A largely helical protein surface poses a mixed chemical problem: a binder must fit against nonpolar side chains while satisfying the polar groups it covers. Here that surface belonged to 7,8-dihydroneopterin aldolase from Bacillota, and the binder was a nanobody. All structures and binding changes were computed, and none was confirmed by measurement.

Target sequence: MDRITLTGMEFFGYHGVLPEENKLGQRFVVDLVLELDLHQAGLNDDLNATINYAEVYQEVRELVEDAHKPMKTIEALAELIVSMLWTKYSMLEHITITVHKPGAPVAGVFRDVSVTLER

Starting nanobody: DVQLVESGGGLVQPGGSLRLSCAASGFPVSRNHMGWFRQAPGKEREFIGAIAAPPDTIYYADSEQGRFTISRDNSKNTLYLQMNSLRPEDTAVYYCAKYDYSARHFEDPEGIDYWGQGTLVTVSS

Co-folded model of the target and the binder:
Amino acid sequence: MDRITLTGMEFFGYHGVLPEENKLGQRFVVDLVLELDLHQAGLNDDLNATINYAEVYQEVRELVEDAHKPMKTIEALAELIVSMLWTKYSMLEHITITVHKPGAPVAGVFRDVSVTLER
Amino acid sequence: DVQLVESGGGLVQPGGSLRLSCAASGFPVSRNHMGWFRQAPGKEREFIGAIAAPPDTIYYADSEQGRFTISRDNSKNTLYLQMNSLRPEDTAVYYCAKYDYSARHFEDPEGIDYWGQGTLVTVSS
């Protein structure tokens, strides 16, 4: 299926279960794969037959950077973004999201923690 | 111009069954969190259950005992509540509801964007 991919969208957010995460914040990275039929947009150069990825970026940014209602888990943040996309973009047929938390305050040695949802 | 119109209420004997319908317009039920609530006379609205946006996970109130089933028909843009083994205490106005996409707890009515007008179900001999 045709797809629009937004890779490596970096944000500063306050999601987390620990008070210091909610107060100090950290970096989050979001990847999206949006599946839809792009034939009409490509064949007719038609902006109304596709999704505005600049708009998607701004919508995601608003959710990830919201300091007033932080999620406890990146799973919940990912579900929130998916729910927003389903509600606002009727052309979507399938969504894959990955939310990364590279600076997660975990006693361990690894490059990244992420969750991936397919919806 | 979001609208939710419930139907299918009426008088039914104890032990009977009813299927409530909620015809939605202005948005697709298939892409939104939807729920059923009820309000008995003199009481607050009570959560019955909800169906989430894809992948369509269904949640029922903890007090629900398997008598009610939520479903939807996307081709008719309609949400259903099948109620079986009805009891007099099920007498209430039943409301269809659309959640805001950011709702965190489906039992919390503050997460509701839009309410239907309600349909009365009376369970009595």
């Amino acid at each position: 299926m045709d797809r629009i991919t937004l890779t490596g969208m970096e944000f500063f957010g306050y999601h987390g279960v620990l008070p210091e995460e909610n107060k100090l914040g950290q970096r989050f990275v979001v990847d999206l794969v949006l599946e839809l039929d792009l034939h009409q947009a490509g064949l007719n150069d038609d902006l109304n037959a596709t999704i505005n990825y600049a708009e998607v970026y701004q919508e995601v940014r608003e959710l990830v950077e919201d300091a007033h209602k932080p999620m406890k888990t990146i799973e919940a943040l990912a579900e929130l973004i998916v729910s927003m996309l389903w509600t606002k973009y009727s052309m979507l047929e399938h969504i894959t999201i990955t939310v990364h938390k590279p600076g997660a305050p975990v006693a361990g040695v690894f490059r990244d923690v992420s969750v991936t949802l397919e919806r | 111009d979001v609208q939710l119109v419930e139907s299918g209420g009426g008088l039914v004997q104890p032990g009977g069954s009813l299927r409530l319908s909620c015809a939605a317009s202005g948005f697709p039920v298939s892409r939104n969190h939807m729920g059923w609530f009820r309000q008995a006379p003199g009481k607050e609205r009570e959560f019955i259950g909800a169906i989430a946006a894809p992948p369509d996970t269904i949640y029922y109130a903890d007090s629900e005992q398997g008598r009610f089933t939520i479903s939807r028909d996307n081709s008719k843009n309609t949400l259903y509540l099948q109620m079986n083994s009805l009891r007099p205490e099920d007498t209430a106005v039943y409301y269809c509801a659309k959640y805001d996409y950011s709702a965190r707890h489906f039992e919390d009515p503050e997460g509701i964007d839009y309410w239907g007008q309600g349909t009365l179900v009376t369970v009595s001999s």

Numbering ran sequentially along each chain, not by an antibody scheme. At the start, the binder met the target through R31 and H33 in CDR1, P54 and P55 in CDR2, and Y101 and R104 in CDR3. Each mutant was built on and compared with the reference, meaning the best design so far, and only improvements were carried forward.

## Mutant 1

H to Y at position 33 replaced a histidine that hydrogen-bonded to the target's S83. The predicted outcome was a loss of affinity. The mutant could not be placed reliably, perhaps because tyrosine was too long for that bond.

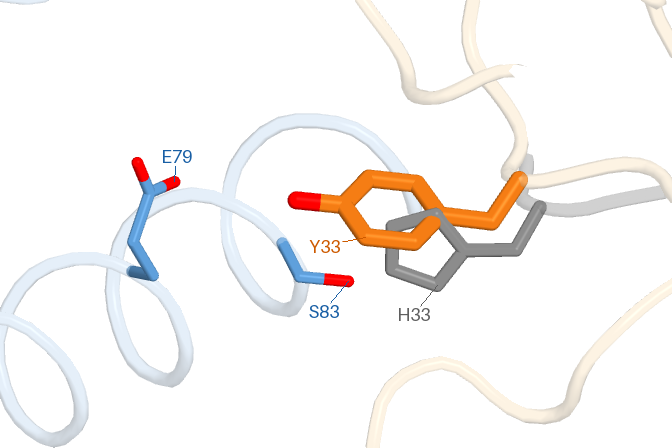
H to Y at position 33, with the old side chain gray, the new one orange, and target E79 and S83 blue. Here and below, any dashes link polar atoms that lie close in one sampled model; only those that persist from model to model count as bonds in the text.

## Mutant 2

R to F at position 104 removed an arginine that touched target M71 and hydrogen-bonded to the P70 backbone. The mutant was expected to bind more tightly and became the reference. The ring lay against target M71, A76 and L80, suggesting that covering this nonpolar patch outweighed the lost bond.

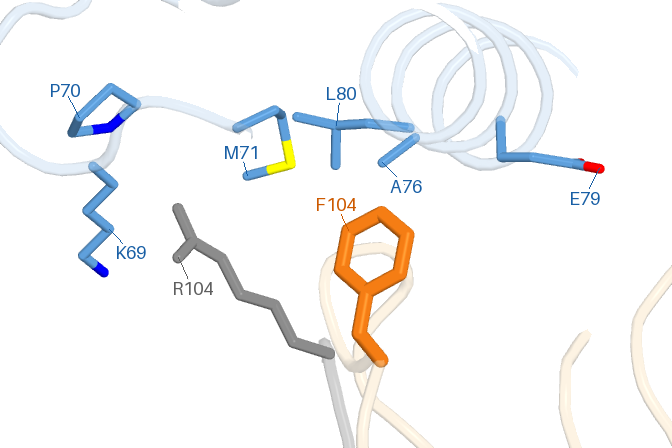
R to F at position 104, with target P70, M71, A76 and L80.

## Mutant 3

A to I at position 53 enlarged a CDR2 residue that had no persistent contact. The binder showed a computed gain in affinity, and the mutation was kept. Isoleucine reached target W86, probably burying more of its ring. Binder P54 also gained contact with target V82 and R119, and the R31 backbone bonded to target T87.

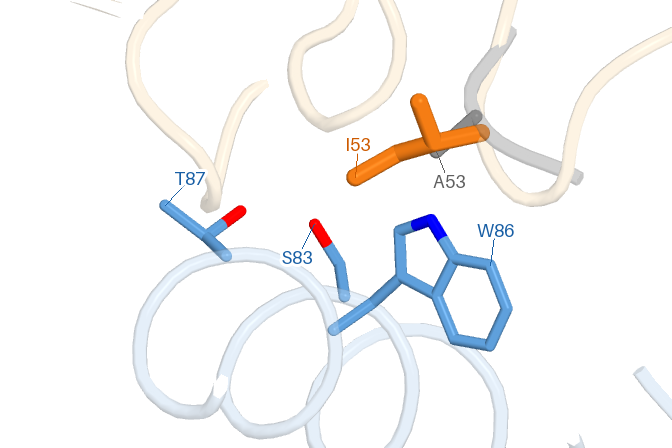
A to I at position 53, with target S83, W86 and T87.

## Mutant 4

R to H at position 31 came with P to E at position 55. R31 had rested on target W86 and S90 and bonded to the backbone of both and of L92; P55 now had no lasting contact. The pair was predicted to be detrimental. E55 reached target R119, but H31 kept only the bond to S90, possibly for lack of reach.

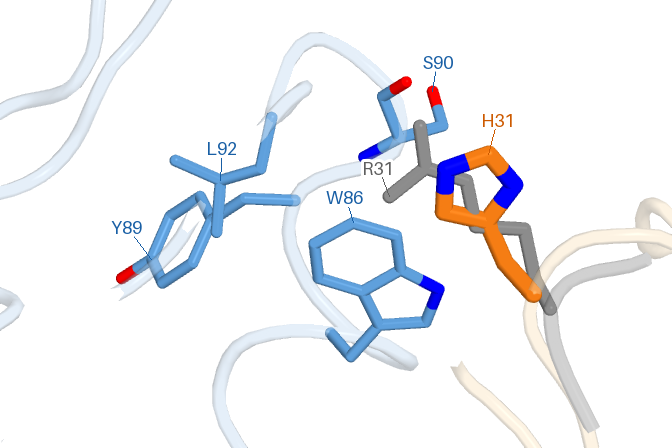
R to H at position 31, with target W86, Y89, S90 and L92.

## Mutant 5

Y to H at position 101 altered a residue that covered target L80, S83, M84 and T87 and bonded to S83 through its own backbone. The prediction was a far worse binder. No dependable pose emerged; a smaller, more polar ring presumably suited this leucine and methionine surface poorly.

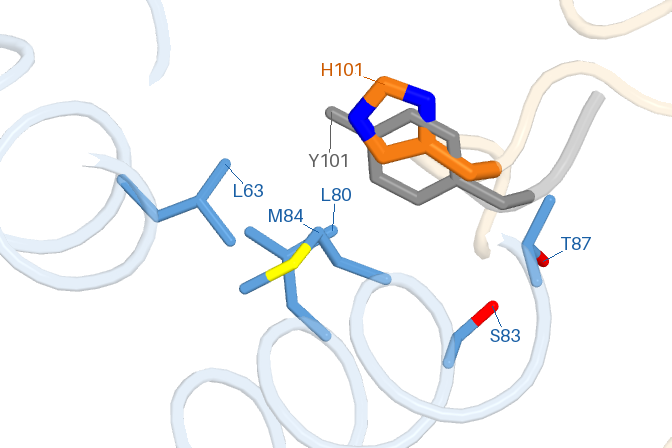
Y to H at position 101, with target L63, L80, M84 and T87.

## Mutant 6

R to K at position 31 and P to L at position 55 changed the arginine bonded to the target's backbone and the disengaged proline. Affinity was predicted to fall. L55 met target R119, but K31 held the target's backbone only at L92, and binder H33 and Y101 lost their bonds to target S83. This pairing could not apportion the blame.

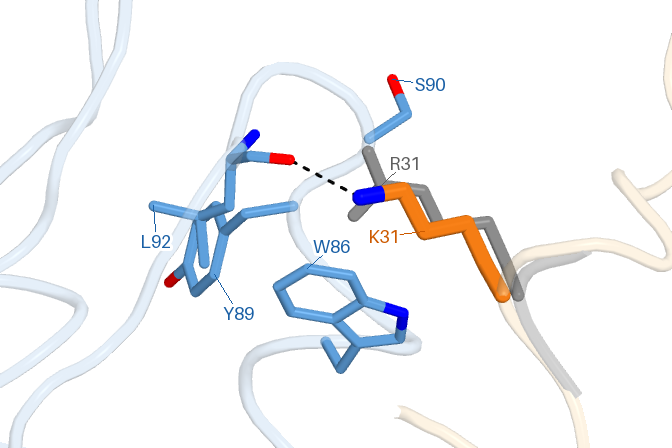
R to K at position 31, with target W86, Y89, S90 and L92.

## Mutant 7

H to N at position 33 and I to W at position 53 replaced the partners of target S83 and W86, respectively. One would expect this mutant to bind far more weakly than the reference. Its placement was uncertain, so a lost hydrogen bond and crowding by tryptophan both remained conjecture.

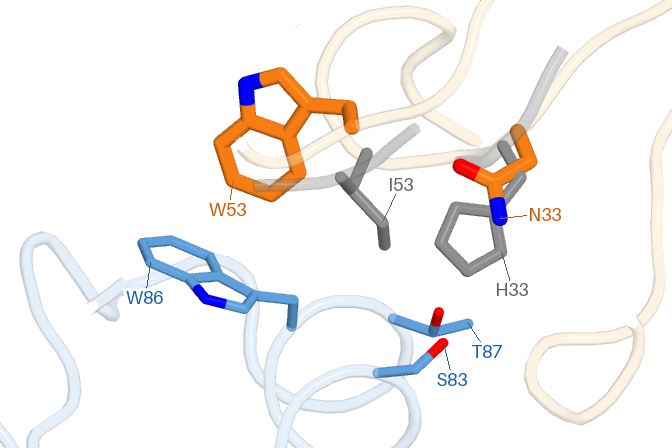
I to W at position 53 and H to N at position 33, with target S83, W86 and T87.

## Mutant 8

P to W at position 54 exchanged a proline nestled among target V82, W86 and R119. The binder showed a modelled loss in affinity. Tryptophan touched target S83 and R119 but left V82 and W86, suggesting that it was too bulky for the proline's niche.

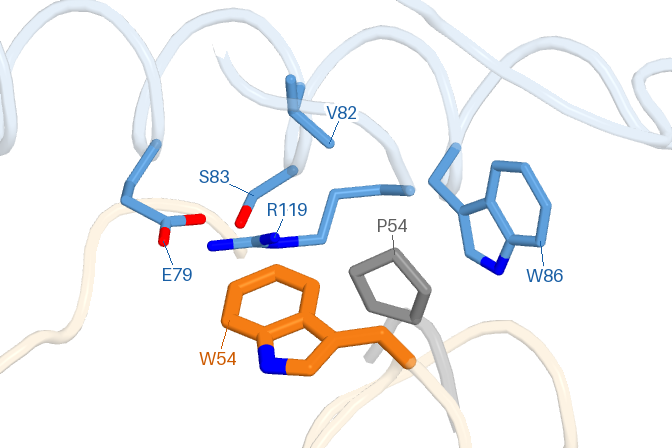
P to W at position 54, with target V82, S83, W86 and R119.

## Mutant 9

Y to R at position 101 put a charged chain in place of the ring over target L80, S83, M84 and T87. The computed verdict was strongly detrimental. There was no trustworthy pose, but burying a charge against mostly nonpolar residues would plausibly be costly.

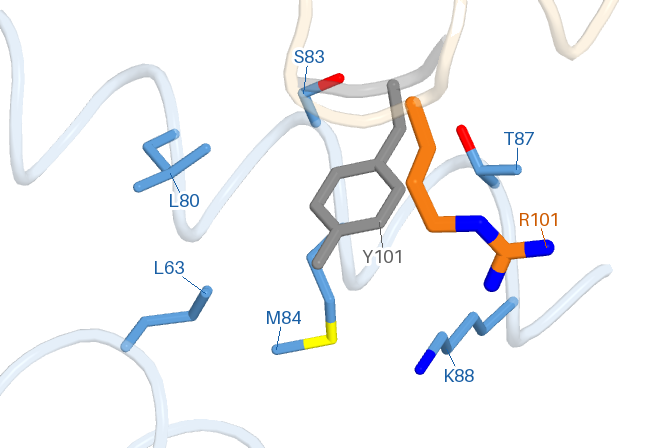
Y to R at position 101, laid onto the earlier design's pose, with target L80, M84, T87 and K88.

## Mutant 10

R to K at position 31, alone this time, changed the residue bonded to the backbone of target W86, S90 and L92. The result was a worse predicted binder. Of those bonds, lysine retained only the one to L92, and binder P54 lost target V82 and R119. Charge alone apparently could not replace arginine's fan of hydrogen-bond donors.

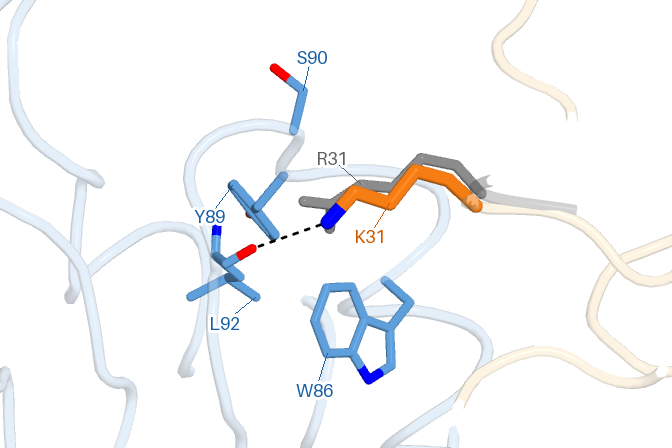
R to K at position 31, beside target W86, Y89, S90 and L92.

## Mutant 11

Y to V at position 101 accompanied S to I at position 102. The tyrosine had spanned the target helix from L80 to T87, while the serine only grazed L80. A large loss of affinity was predicted. No clear pose was found; valine may have been too short, although the isoleucine could also have contributed.

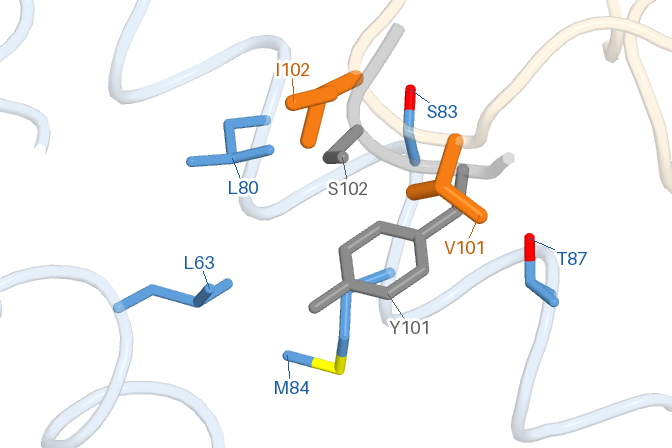
Y to V at position 101 and S to I at position 102, with target L80, M84 and T87.

## Mutant 12

N to L at position 32 and P to Y at position 54 changed an asparagine that brushed target T87 and the proline against V82, W86 and R119. Much weaker binding was expected. The mutant had no reliable placement. Excess bulk at position 54 would fit the tryptophan result, but neither mutation was isolated.

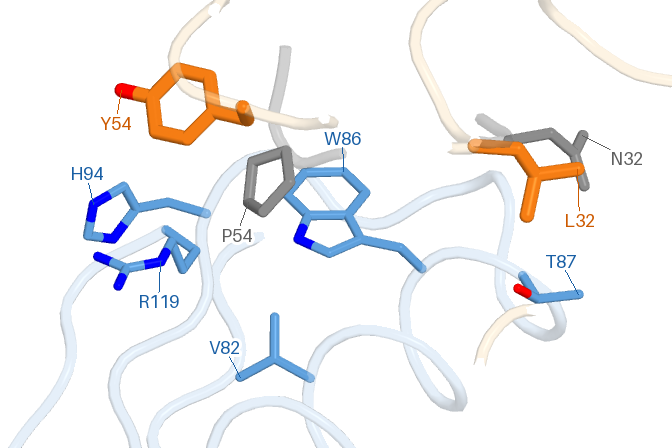
P to Y at position 54 and N to L at position 32, with target V82, W86, T87 and R119.

## Mutant 13

A to P at position 103 and E to D at position 110 altered CDR3 residues without stable target contacts. Computed affinity rose, and both entered the reference. P103 settled against target E79, L80 and S83, while D110 stayed unengaged. Binder Y101 traded packing against target S83 for L63, and binder P54 lost V82. Proline may have added surface and stiffened the loop, though it was never tested alone.

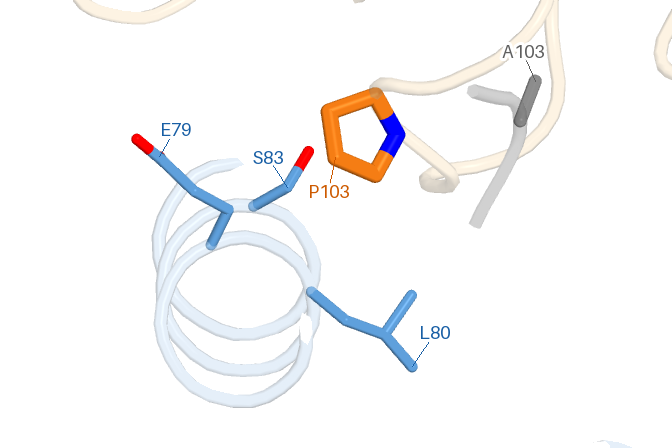
A to P at position 103, with the old binder laid onto the new pose beside target E79, L80 and S83.

## Mutant 14

I to T at position 53 and F to Q at position 104 replaced the isoleucine on target W86 and the ring on M71, A76, E79 and L80. The modelled effect was detrimental. T53 only skimmed target S83 and W86, and Q104 kept just M71. Lost nonpolar packing at either position could explain the decline.

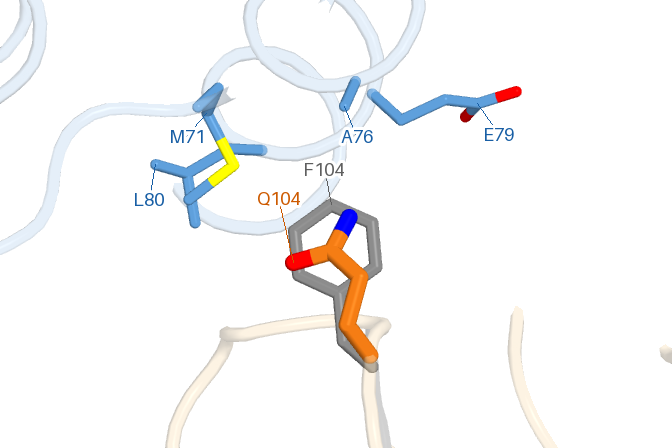
F to Q at position 104, with target M71, A76, E79 and L80.

## Mutant 15

P to L at position 55 was paired with Y to F at position 101. The proline lacked a regular partner; the tyrosine touched target L63, L80, M84 and T87. This was predicted to be a better binder and became the reference. F101 preserved the tyrosine's contacts, L55 reached target R119, and binder I53 added target T87. The gain may have come from added packing, from shedding the hydroxyl, or both.

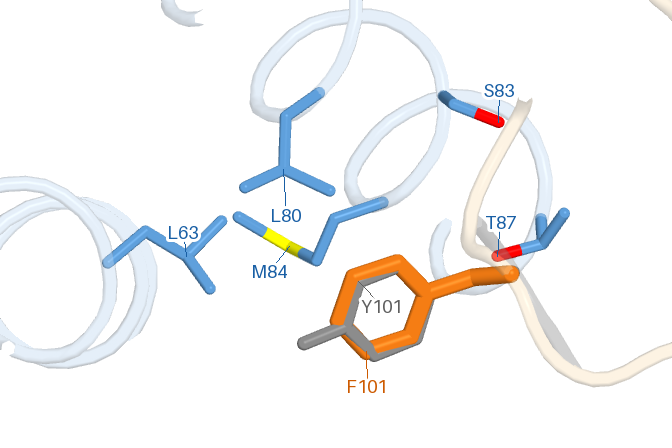
Y to F at position 101, with target L63, L80, M84 and T87.

## Mutant 16

R to K at position 31 came with F to Y at position 101. R31 now bonded to the backbone of target Y89, S90 and L92, and F101 covered target L63, L80, M84 and T87. The predicted outcome was reduced affinity. Tyrosine matched the phenylalanine's contacts, whereas lysine lost the bonds to Y89 and S90, making it the likelier cause.

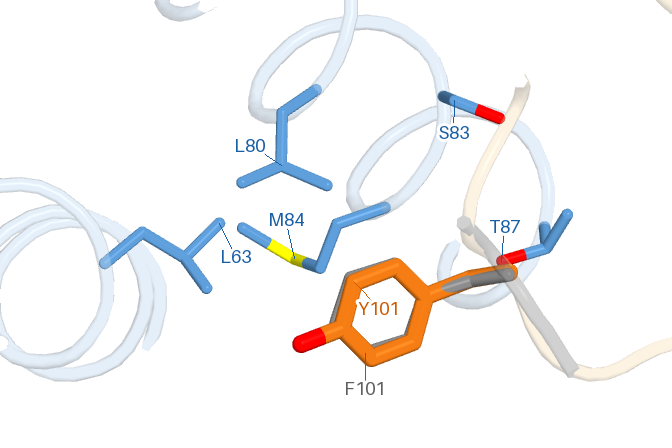
F to Y at position 101, with target L63, L80, M84 and T87.

## Mutant 17

R to K at position 31 replaced the same backbone-binding arginine while F101 stayed. The mutant was expected to bind more weakly than the reference. Lysine still lay against target W86 and S90 but bonded only to L92, again pointing to the missing hydrogen bonds.

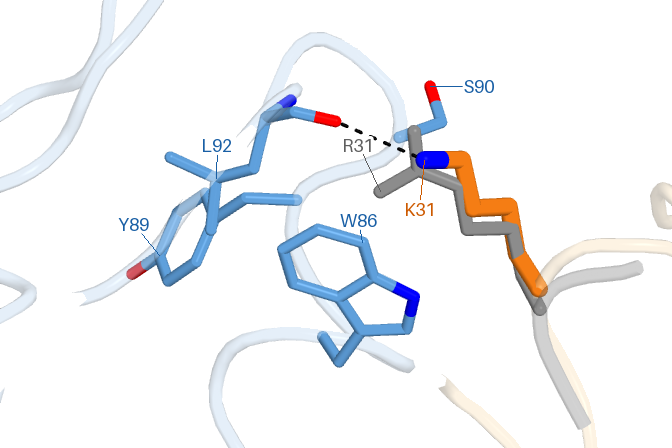
R to K at position 31, near target W86, Y89, S90 and L92.

## The resulting design

Mutant 15 was the best overall, with a confidently modelled interface and far better predicted binding than the start. Its new residues were I53, L55, F101, P103, F104 and D110.

Final sequence: DVQLVESGGGLVQPGGSLRLSCAASGFPVSRNHMGWFRQAPGKEREFIGAIAIPLDTIYYADSEQGRFTISRDNSKNTLYLQMNSLRPEDTAVYYCAKYDFSPFHFEDPDGIDYWGQGTLVTVSS

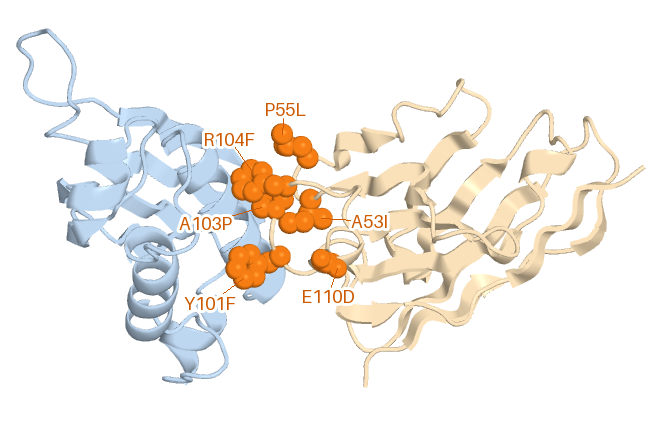
The whole final complex, with the target pale blue, the binder pale orange, and side chains that differ from the start as orange spheres.

## What this target wants

The predictions favored nonpolar coverage of the target's helical face: phenylalanine at binder position 101 over target L63, L80, M84 and T87, another at 104 over M71, A76 and L80, and isoleucine at 53 against W86. They also favored keeping the binder's polar anchors, R31 for the backbone of the target's Y89 to L92 loop and H33 for target S83, along with the compact P54. Binder P103 and L55 added contacts but, like D110 and the choice of phenylalanine over tyrosine at 101, arrived only in pairs, so their separate value remained uncertain.

The clearest things to avoid were small, more polar or charged replacements for the binder's ring at 101. The predictions also disfavored lysine or histidine at 31, tyrosine at 33 and large aromatics at 54, and, on paired evidence only, asparagine at 33, tryptophan or threonine at 53 and glutamine at 104.